Designing a nanobody against translation initiation factor SUI1

The target is translation initiation factor SUI1 from Nitratifractor, possibly a single domain of it: MFEIGAKIDAGWSSDNKQKKKSKSSEDALPPEKHTLKIRLEKRRGKWVTLCSPFRLPREEKSRLLSSLKKELGCGGTFKEETLELQGKRSEELRQALKQRGFSKTN

The starting nanobody, numbered sequentially along its chain: QVQLVESGGGSAQPGGSLRLSCAVSGSLNDDFIMGWFRQAPGKQRELVARIFRLLGFTNYADSVKGRFTISRDNGWNTVYLQSNSLKPEDSAVYYCNVVEILPTPGGYYNYWGQGTQVTVSS

Structure prediction before any mutation:
Amino acid sequence: MFEIGAKIDAGWSSDNKQKKKSKSSEDALPPEKHTLKIRLEKRRGKWVTLCSPFRLPREEKSRLLSSLKKELGCGGTFKEETLELQGKRSEELRQALKQRGFSKTN
Amino acid sequence: QVQLVESGGGSAQPGGSLRLSCAVSGSLNDDFIMGWFRQAPGKQRELVARIFRLLGFTNYADSVKGRFTISRDNGWNTVYLQSNSLKPEDSAVYYCNVVEILPTPGGYYNYWGQGTQVTVSS
Repeated sequence: MFEIGAKIDAGWSSDNKQKKKSKSSEDALPPEKHTLKIRLEKRRGKWVTLCSPFRLPREEKSRLLSSLKKELGCGGTFKEETLELQGKRSEELRQALKQRGFSKTN
Repeated sequence: QVQLVESGGGSAQPGGSLRLSCAVSGSLNDDFIMGWFRQAPGKQRELVARIFRLLGFTNYADSVKGRFTISRDNGWNTVYLQSNSLKPEDSAVYYCNVVEILPTPGGYYNYWGQGTQVTVSS
């Protein structure tokens, strides 16, 4: 039965890569293929943790954001390919991403 | 709490196949990773395959790519490992694993089954 080689050779054998296209991402990557840069910015006297570039469909970005906000107990948003979290959370975010399969961060 | 029970182990000839199953009982949140690890005598336990609930991706050890497939039922009550083209070096105790990510920084529960023996001989 298994077309195992074809699915595995594509880097995915799971179905969440979407049979249905997400709206704007034809270049979605599995988490382990992402190379993410985490950085801090200070905005109006408050720190923001930024992480980019994510190559995920909109629905997957939304699920990831919701999960991270719950784990880290903070506000946040995705703006295009950039995740933004309130506060100085570089190390917490790095570990949370690694646990979710995003193993390549700065 | 969460309990994991493996089945489907046994003996196979080289080139054969086995299908391992892991029954998952109890309540999990919706942010978890299910997987299979294995340990041969005198060796460290190693990852074989895992599947991420949140984004649906899978990972495989290089040694099993193209031969093994992880899958699950629709309700995430059972995770499977279809193990094809078996080799003597695949002989090991195979363990089911679930990592449940908690809504606290760095928080998780790590669940293990008791293991099932796979023996590939010639």

All structures and changes in binding here are predictions, not measurements.

Trial 1. What happens when the binder takes R50K and F57Y, both in CDR2? Result: The pair is strongly favored by the calculation and becomes the current lead. Y57 keeps the old ring's contact with target P30 and P31, and now also rests against and hydrogen-bonds to target E60. Position 50 makes no lasting contact either way. The binder repositions, and its P103 stops packing against target K70. The added hydroxyl is a plausible source of the gain, though neither swap is tested alone.

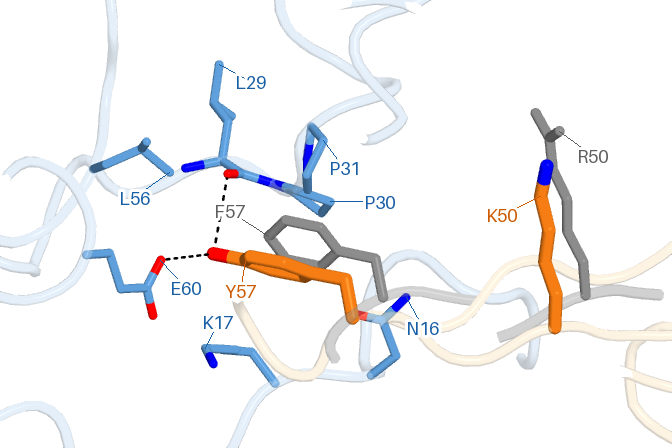
F57Y and R50K with target residues including P30, P31 and E60; old side chains are gray, new ones orange and the target's residues blue. The close-ups each come from a single predicted structure, whose polar contacts are dashed; some don't hold up in repeat predictions, and the text doesn't count them.

Trial 2. How does the binder fare with L54H in CDR2? Result: The calculation strongly disfavors it. L54 lies against target R63, L64 and S67 on a helix, with its backbone hydrogen-bonded to R63. With histidine, no reliable complex is predicted. A polar ring may fit poorly where leucine's branched, nonpolar side chain sits.

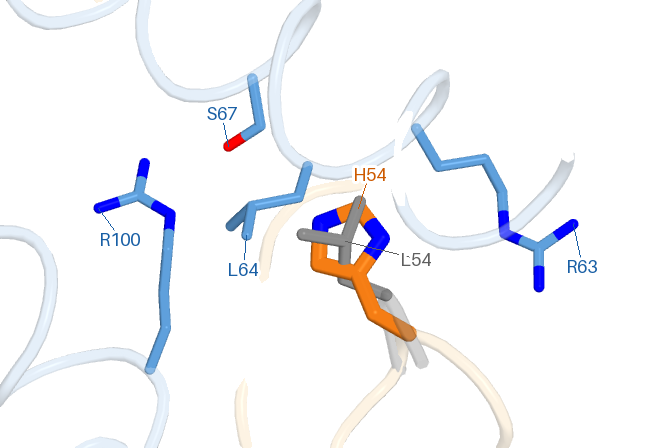
L54H laid onto the earlier pose, with target R63, L64 and S67.

Trial 3. What does V99N do in the binder's CDR3? Result: It is disfavored. The valine only grazes target Q99, and asparagine makes no consistent contact. So small a change at the interface explains little; valine may instead help support the loop.

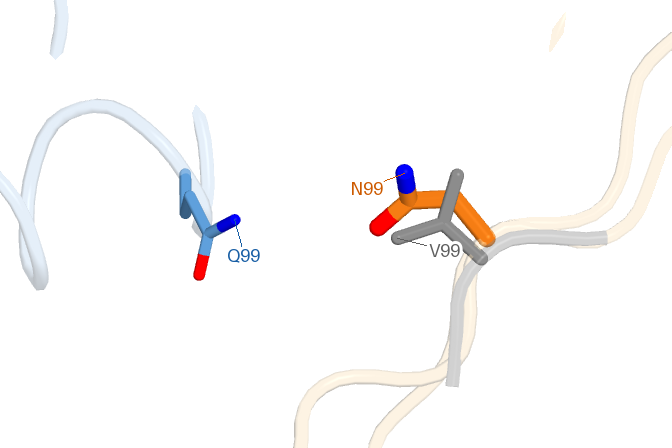
V99N beside target Q99.

Trial 4. Can leucine stand in for phenylalanine in the binder's CDR2, as F52L? Result: This swap is strongly disfavored, and the complex can no longer be modelled with confidence. F52 rests against target R100 and G101, where a helix gives way to a loop. Leucine is also nonpolar, so the ring's size and flat face probably matter.

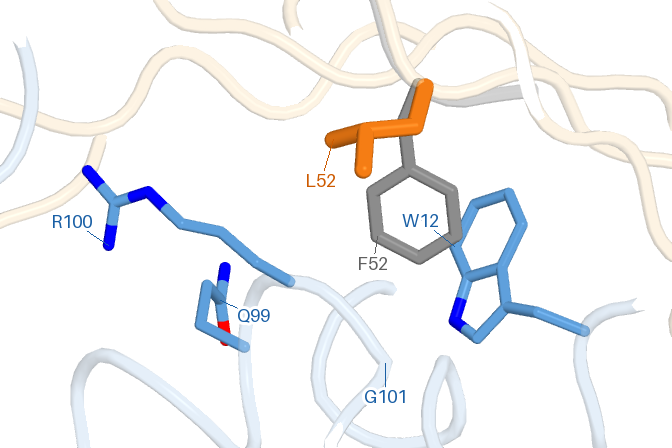
F52L with target Q99, R100 and G101.

Trial 5. What follows from M34L in the binder's CDR1? Result: The calculation favors it, and it joins K50 and Y57 in the current lead. Neither residue stays in touch with the target, although the binder settles differently. The contacts do not explain the gain, which may come from packing inside the nanobody.

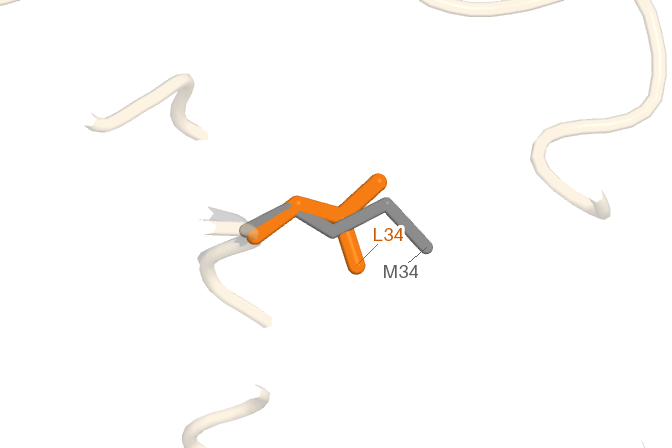
M34L, with no target residue close enough to be drawn.

Trial 6. How do two amides fare in the binder, D31N in CDR1 and L54Q in CDR2? Result: Together they are strongly disfavored, leaving no dependable model of the complex. D31 hydrogen-bonds to target S67 and forms a salt bridge with R100, which needs the charge that asparagine lacks. Glutamine meanwhile puts a polar group near target L64. Either change could be responsible.

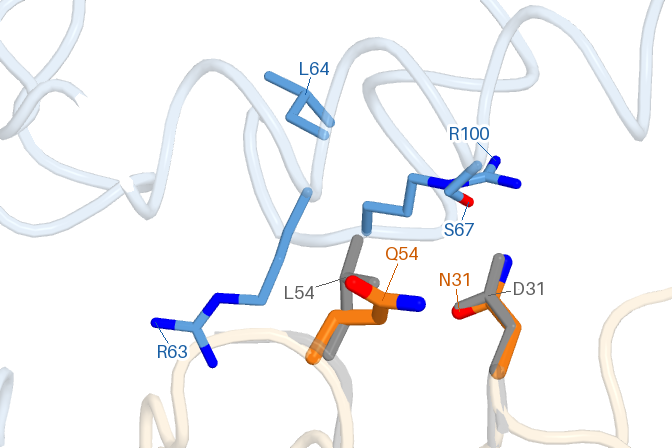
L54Q and D31N laid onto the earlier pose, with target R63, L64, S67 and R100.

Trial 7. What if the binder combines D31V with G106R in CDR3? Result: The calculation strongly disfavors the combination and finds no convincing placement. Valine cannot pair with target R100 or hydrogen-bond through its side chain to S67. Arginine adds bulk where the glycine backbone bonds to target E71. Their effects cannot be separated.

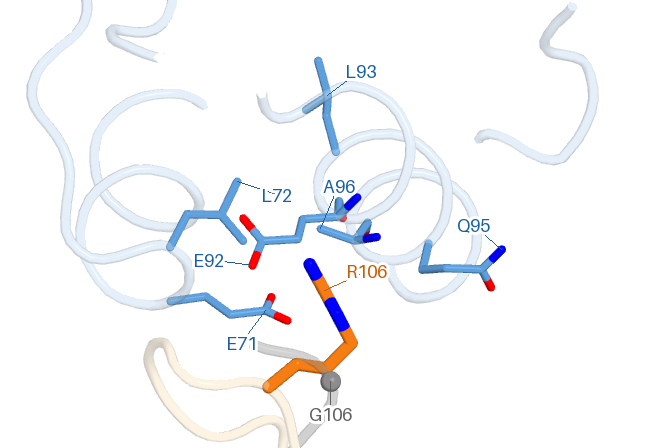
G106R laid onto the earlier pose, with target E71, L72 and E92.

Trial 8. Does T58E in the binder's CDR2 make a difference? Result: The calculation is essentially indifferent, and the current lead stays. Threonine and glutamate both just brush target E32, perhaps too lightly for the like charges to matter.

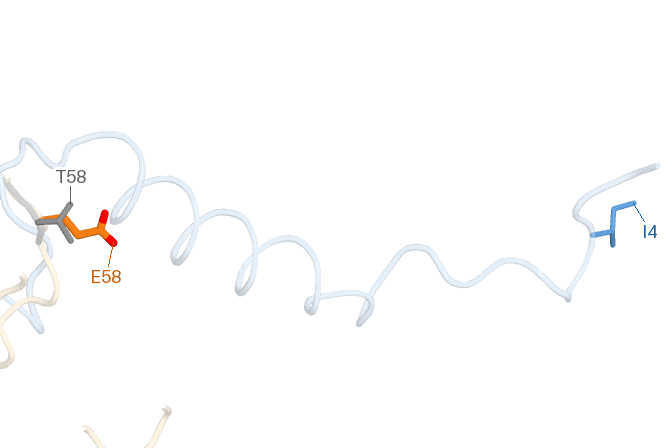
T58E with target I4.

Trial 9. What about T58I at the same binder position? Result: Isoleucine is disfavored. Contact with target E32 remains marginal, while the binder shifts. Since glutamate is tolerated, this position may prefer polar side chains, but the contacts give no clear reason.

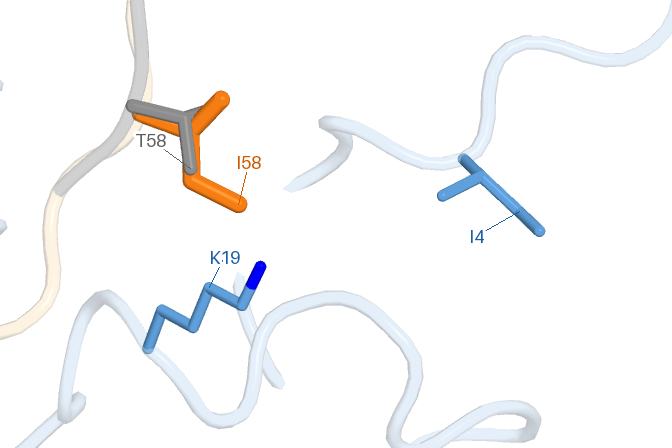
T58I with target I4 and K19.

Trial 10. How does the binder respond to F52I with T58V? Result: The pair is strongly disfavored, with no trustworthy complex predicted. Isoleucine removes the ring lying against target R100 and G101, and valine removes a hydroxyl at the fringe near target E32. This echoes F52L and T58I, without showing each swap's share.

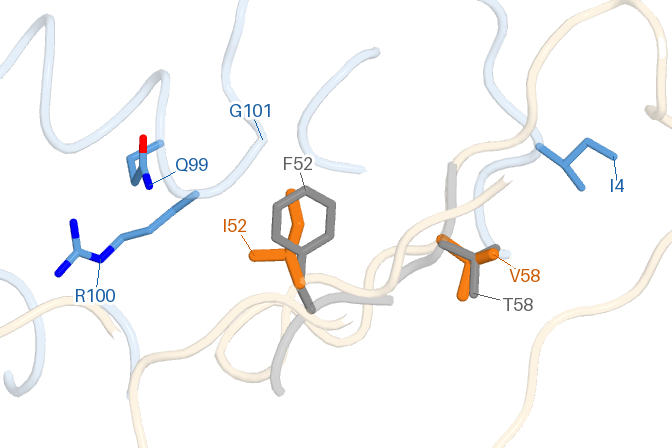
F52I and T58V laid onto the earlier pose, with target I4, R100 and G101.

Trial 11. What comes of Y57A in the binder's CDR2 with Y108D in CDR3? Result: The calculation strongly disfavors them and cannot place the binder reliably. Alanine lacks both the ring that covers target P30 and P31 and the hydroxyl that can bond to E60. Y108 only skims target Q99, so position 57 is the likelier cause, though it is not isolated.

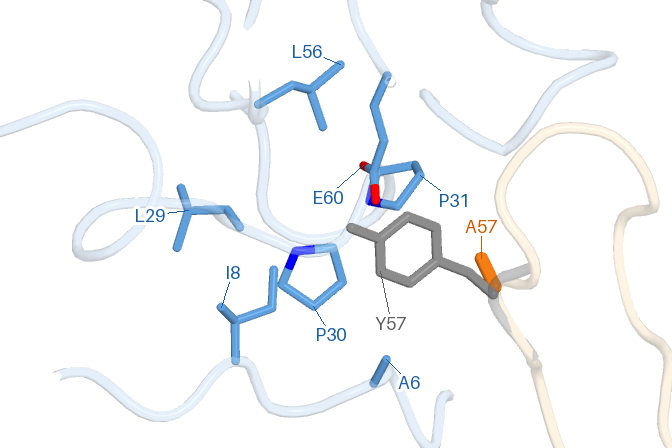
Y57A laid onto the earlier pose, with target P30, P31 and E60.

Trial 12. What happens when the binder takes Y57F and T58L? Result: This variant is strongly disfavored. F57 lies against target L29 and L56 as well as P30, P31 and E60, but loses the hydrogen bond to E60. L58 still only grazes target E32, and binder P105 loses contact with target E92. Broader packing does not ensure a better prediction; the missing hydroxyl, the nonpolar residue at 58, or both may be costly.

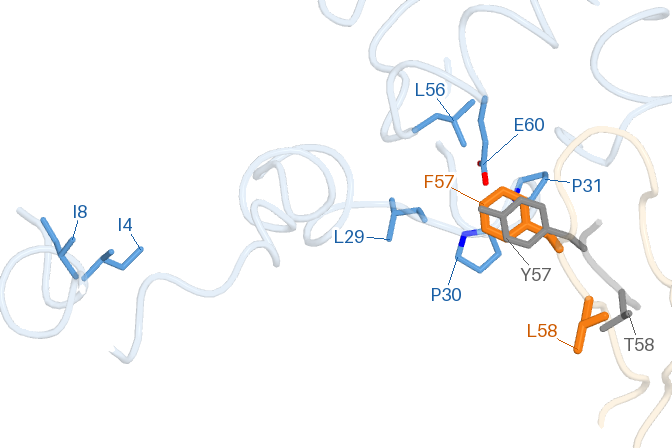
Y57F and T58L with target L29, P30, P31, L56 and E60.

Trial 13. How does the binder do with L54A and, in CDR3, P105T? Result: These swaps are strongly disfavored, and no credible complex emerges. Alanine is nonpolar but probably too short to cover target R63, L64 and S67. Threonine replaces a rigid proline nestled against target L72 and E92. Either could undermine the fit.

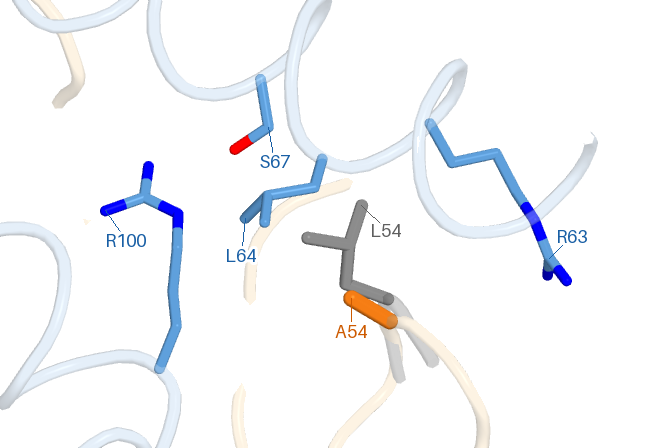
L54A laid onto the earlier pose, with target R63, L64 and S67.

Trial 14. What does Y108Q do in the binder's CDR3? Result: Strongly favored by the calculation, it is carried into the current lead. Where tyrosine hardly meets target Q99, glutamine hydrogen-bonds to it. The binder adjusts, and its G107 backbone also bonds to Q99. A flexible amide, able to donate and accept hydrogen bonds, seems a better partner for this helix residue than a bulky ring.

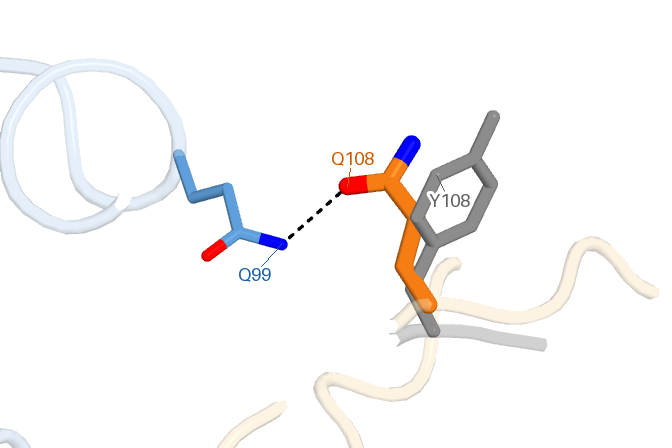
Y108Q with target Q99, the old binder laid onto the new pose.

Trial 15. How does L54H fare now that the binder carries L34 and Q108? Result: Once again the calculation strongly disfavors it, and the placement is unreliable. Gains elsewhere apparently cannot make up for replacing the leucine against target R63, L64 and S67.

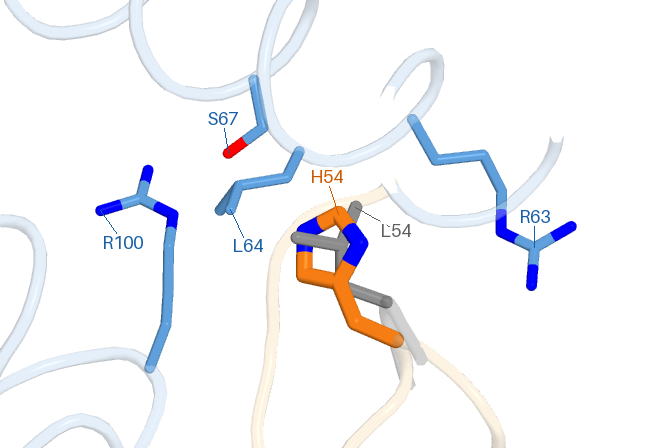
L54H laid onto the earlier pose, with target R63, L64 and S67.

Trial 16. What follows from G56T in the binder's CDR2 with G106P in CDR3? Result: The pair is strongly disfavored. T56 gains a hydrogen bond to target E60, while P106, lacking a backbone NH, touches target G73 instead of bonding to E71. The binder shifts: its D31 leans on target S67 and trades its salt bridge from R100 to K70, and its K50 bonds to the target's Q99 backbone. Binder L54 leaves target L64 and S67. The new contacts seem not to repay those lost.

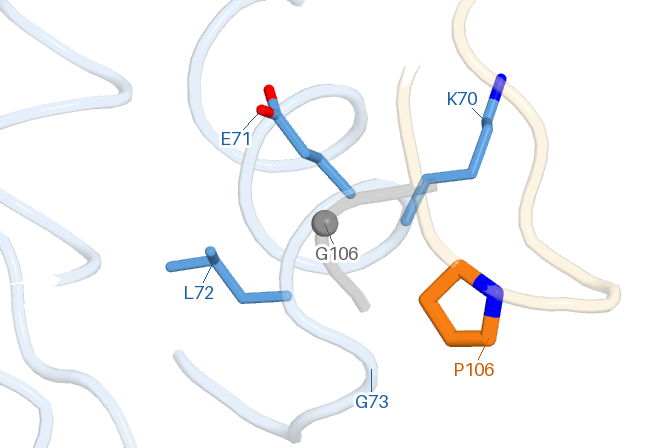
G106P with target K70, E71, L72 and G73, the old binder laid onto the new pose.

Trial 17. How do P103Q and G107F fare together in the binder's CDR3? Result: The calculation disfavors them. Q103 packs against target K70, which proline only brushes along with E71, and F107 retains the backbone bond to target Q99. The binder moves, and its T104 loses a backbone-to-backbone hydrogen bond with E71. Removing a proline and a glycine may alter the loop's preferred shape.

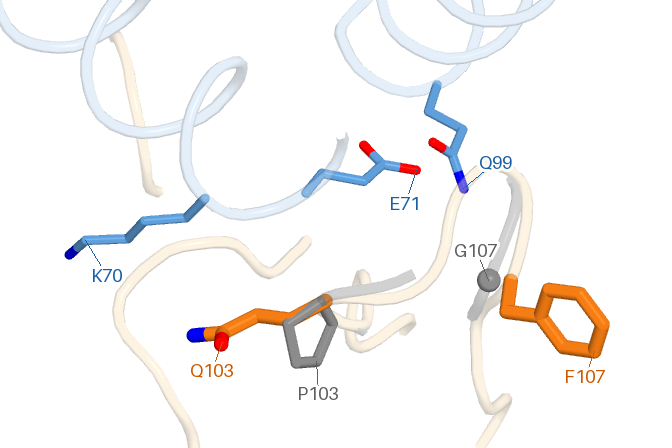
G107F and P103Q with target K70, E71 and Q99.

Trial 18. What if the binder's CDR2 takes both F52Q and L54Q? Result: They are strongly disfavored, with no firm prediction of the complex. Polar amides replace the ring against target R100 and G101 and the leucine against R63, L64 and S67. This agrees with the earlier single swaps at both positions.

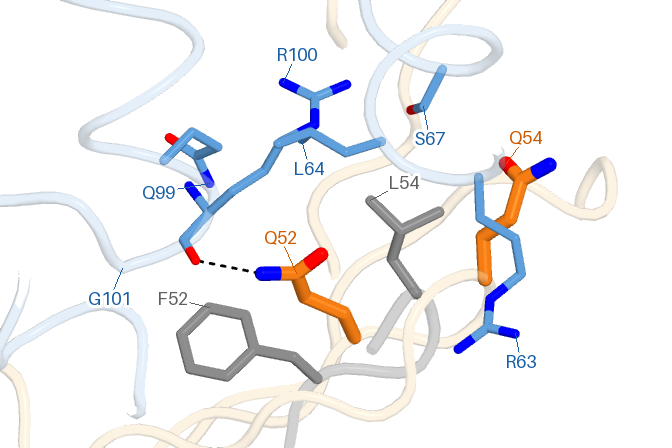
L54Q and F52Q with target R63, L64, S67, R100 and G101.

Trial 19. What does G107A do in the binder's CDR3? Result: It comes out about neutral in the calculation and is not kept. The backbone bond to target Q99 survives, while the binder shifts and its T104 loses the bond to target E71. That loss alone is therefore unlikely to explain trial 17.

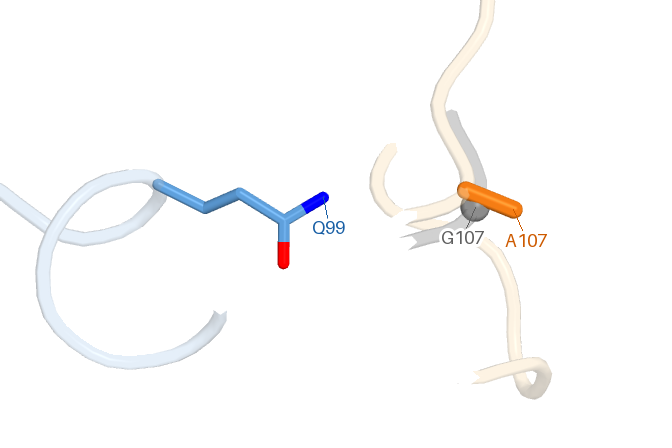
G107A beside target Q99.

The best design comes from trial 14 and carries M34L, R50K, F57Y and Y108Q. The calculation strongly favors it over the start and models its interface with confidence.

Its sequence is: QVQLVESGGGSAQPGGSLRLSCAVSGSLNDDFILGWFRQAPGKQRELVAKIFRLLGYTNYADSVKGRFTISRDNGWNTVYLQSNSLKPEDSAVYYCNVVEILPTPGGQYNYWGQGTQVTVSS

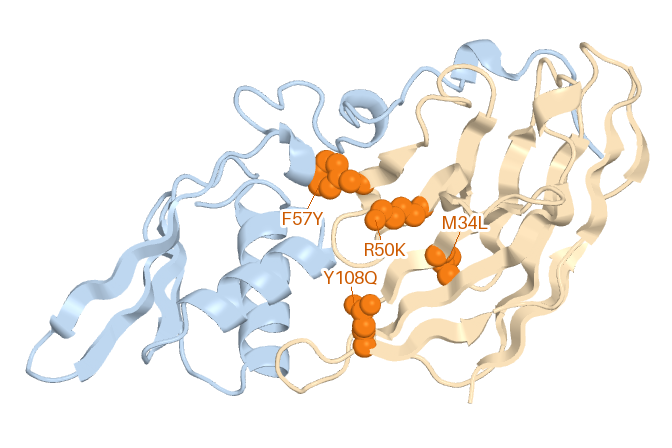
The final complex, with the target pale blue, the binder pale orange and side chains that differ from the start as orange spheres.

What does this target want from a binder? In CDR2, the predictions favor phenylalanine at 52 against target R100 and G101, and leucine at 54 against R63, L64 and S67. They also favor tyrosine at 57, covering target P30 and P31 and bonding to E60, though it is only tested alongside other swaps. In CDR3 they favor glutamine at 108, bonding to target Q99, and away from the interface, leucine at 34.

The favored design also keeps binder D31 paired with target R100, and P105 and G106 against the helix bearing E71 and L72; these change only in disfavored pairs. Binder L55, against target E60 and F102, and I101, against target Q99 and R100, contribute untested nonpolar contacts.

The predictions argue against losing the ring at binder position 52, polar residues at 54, nonpolar residues at 58 and asparagine at 99. Less certainly, they discourage removing the charge at 31 or replacing the glycine at 106.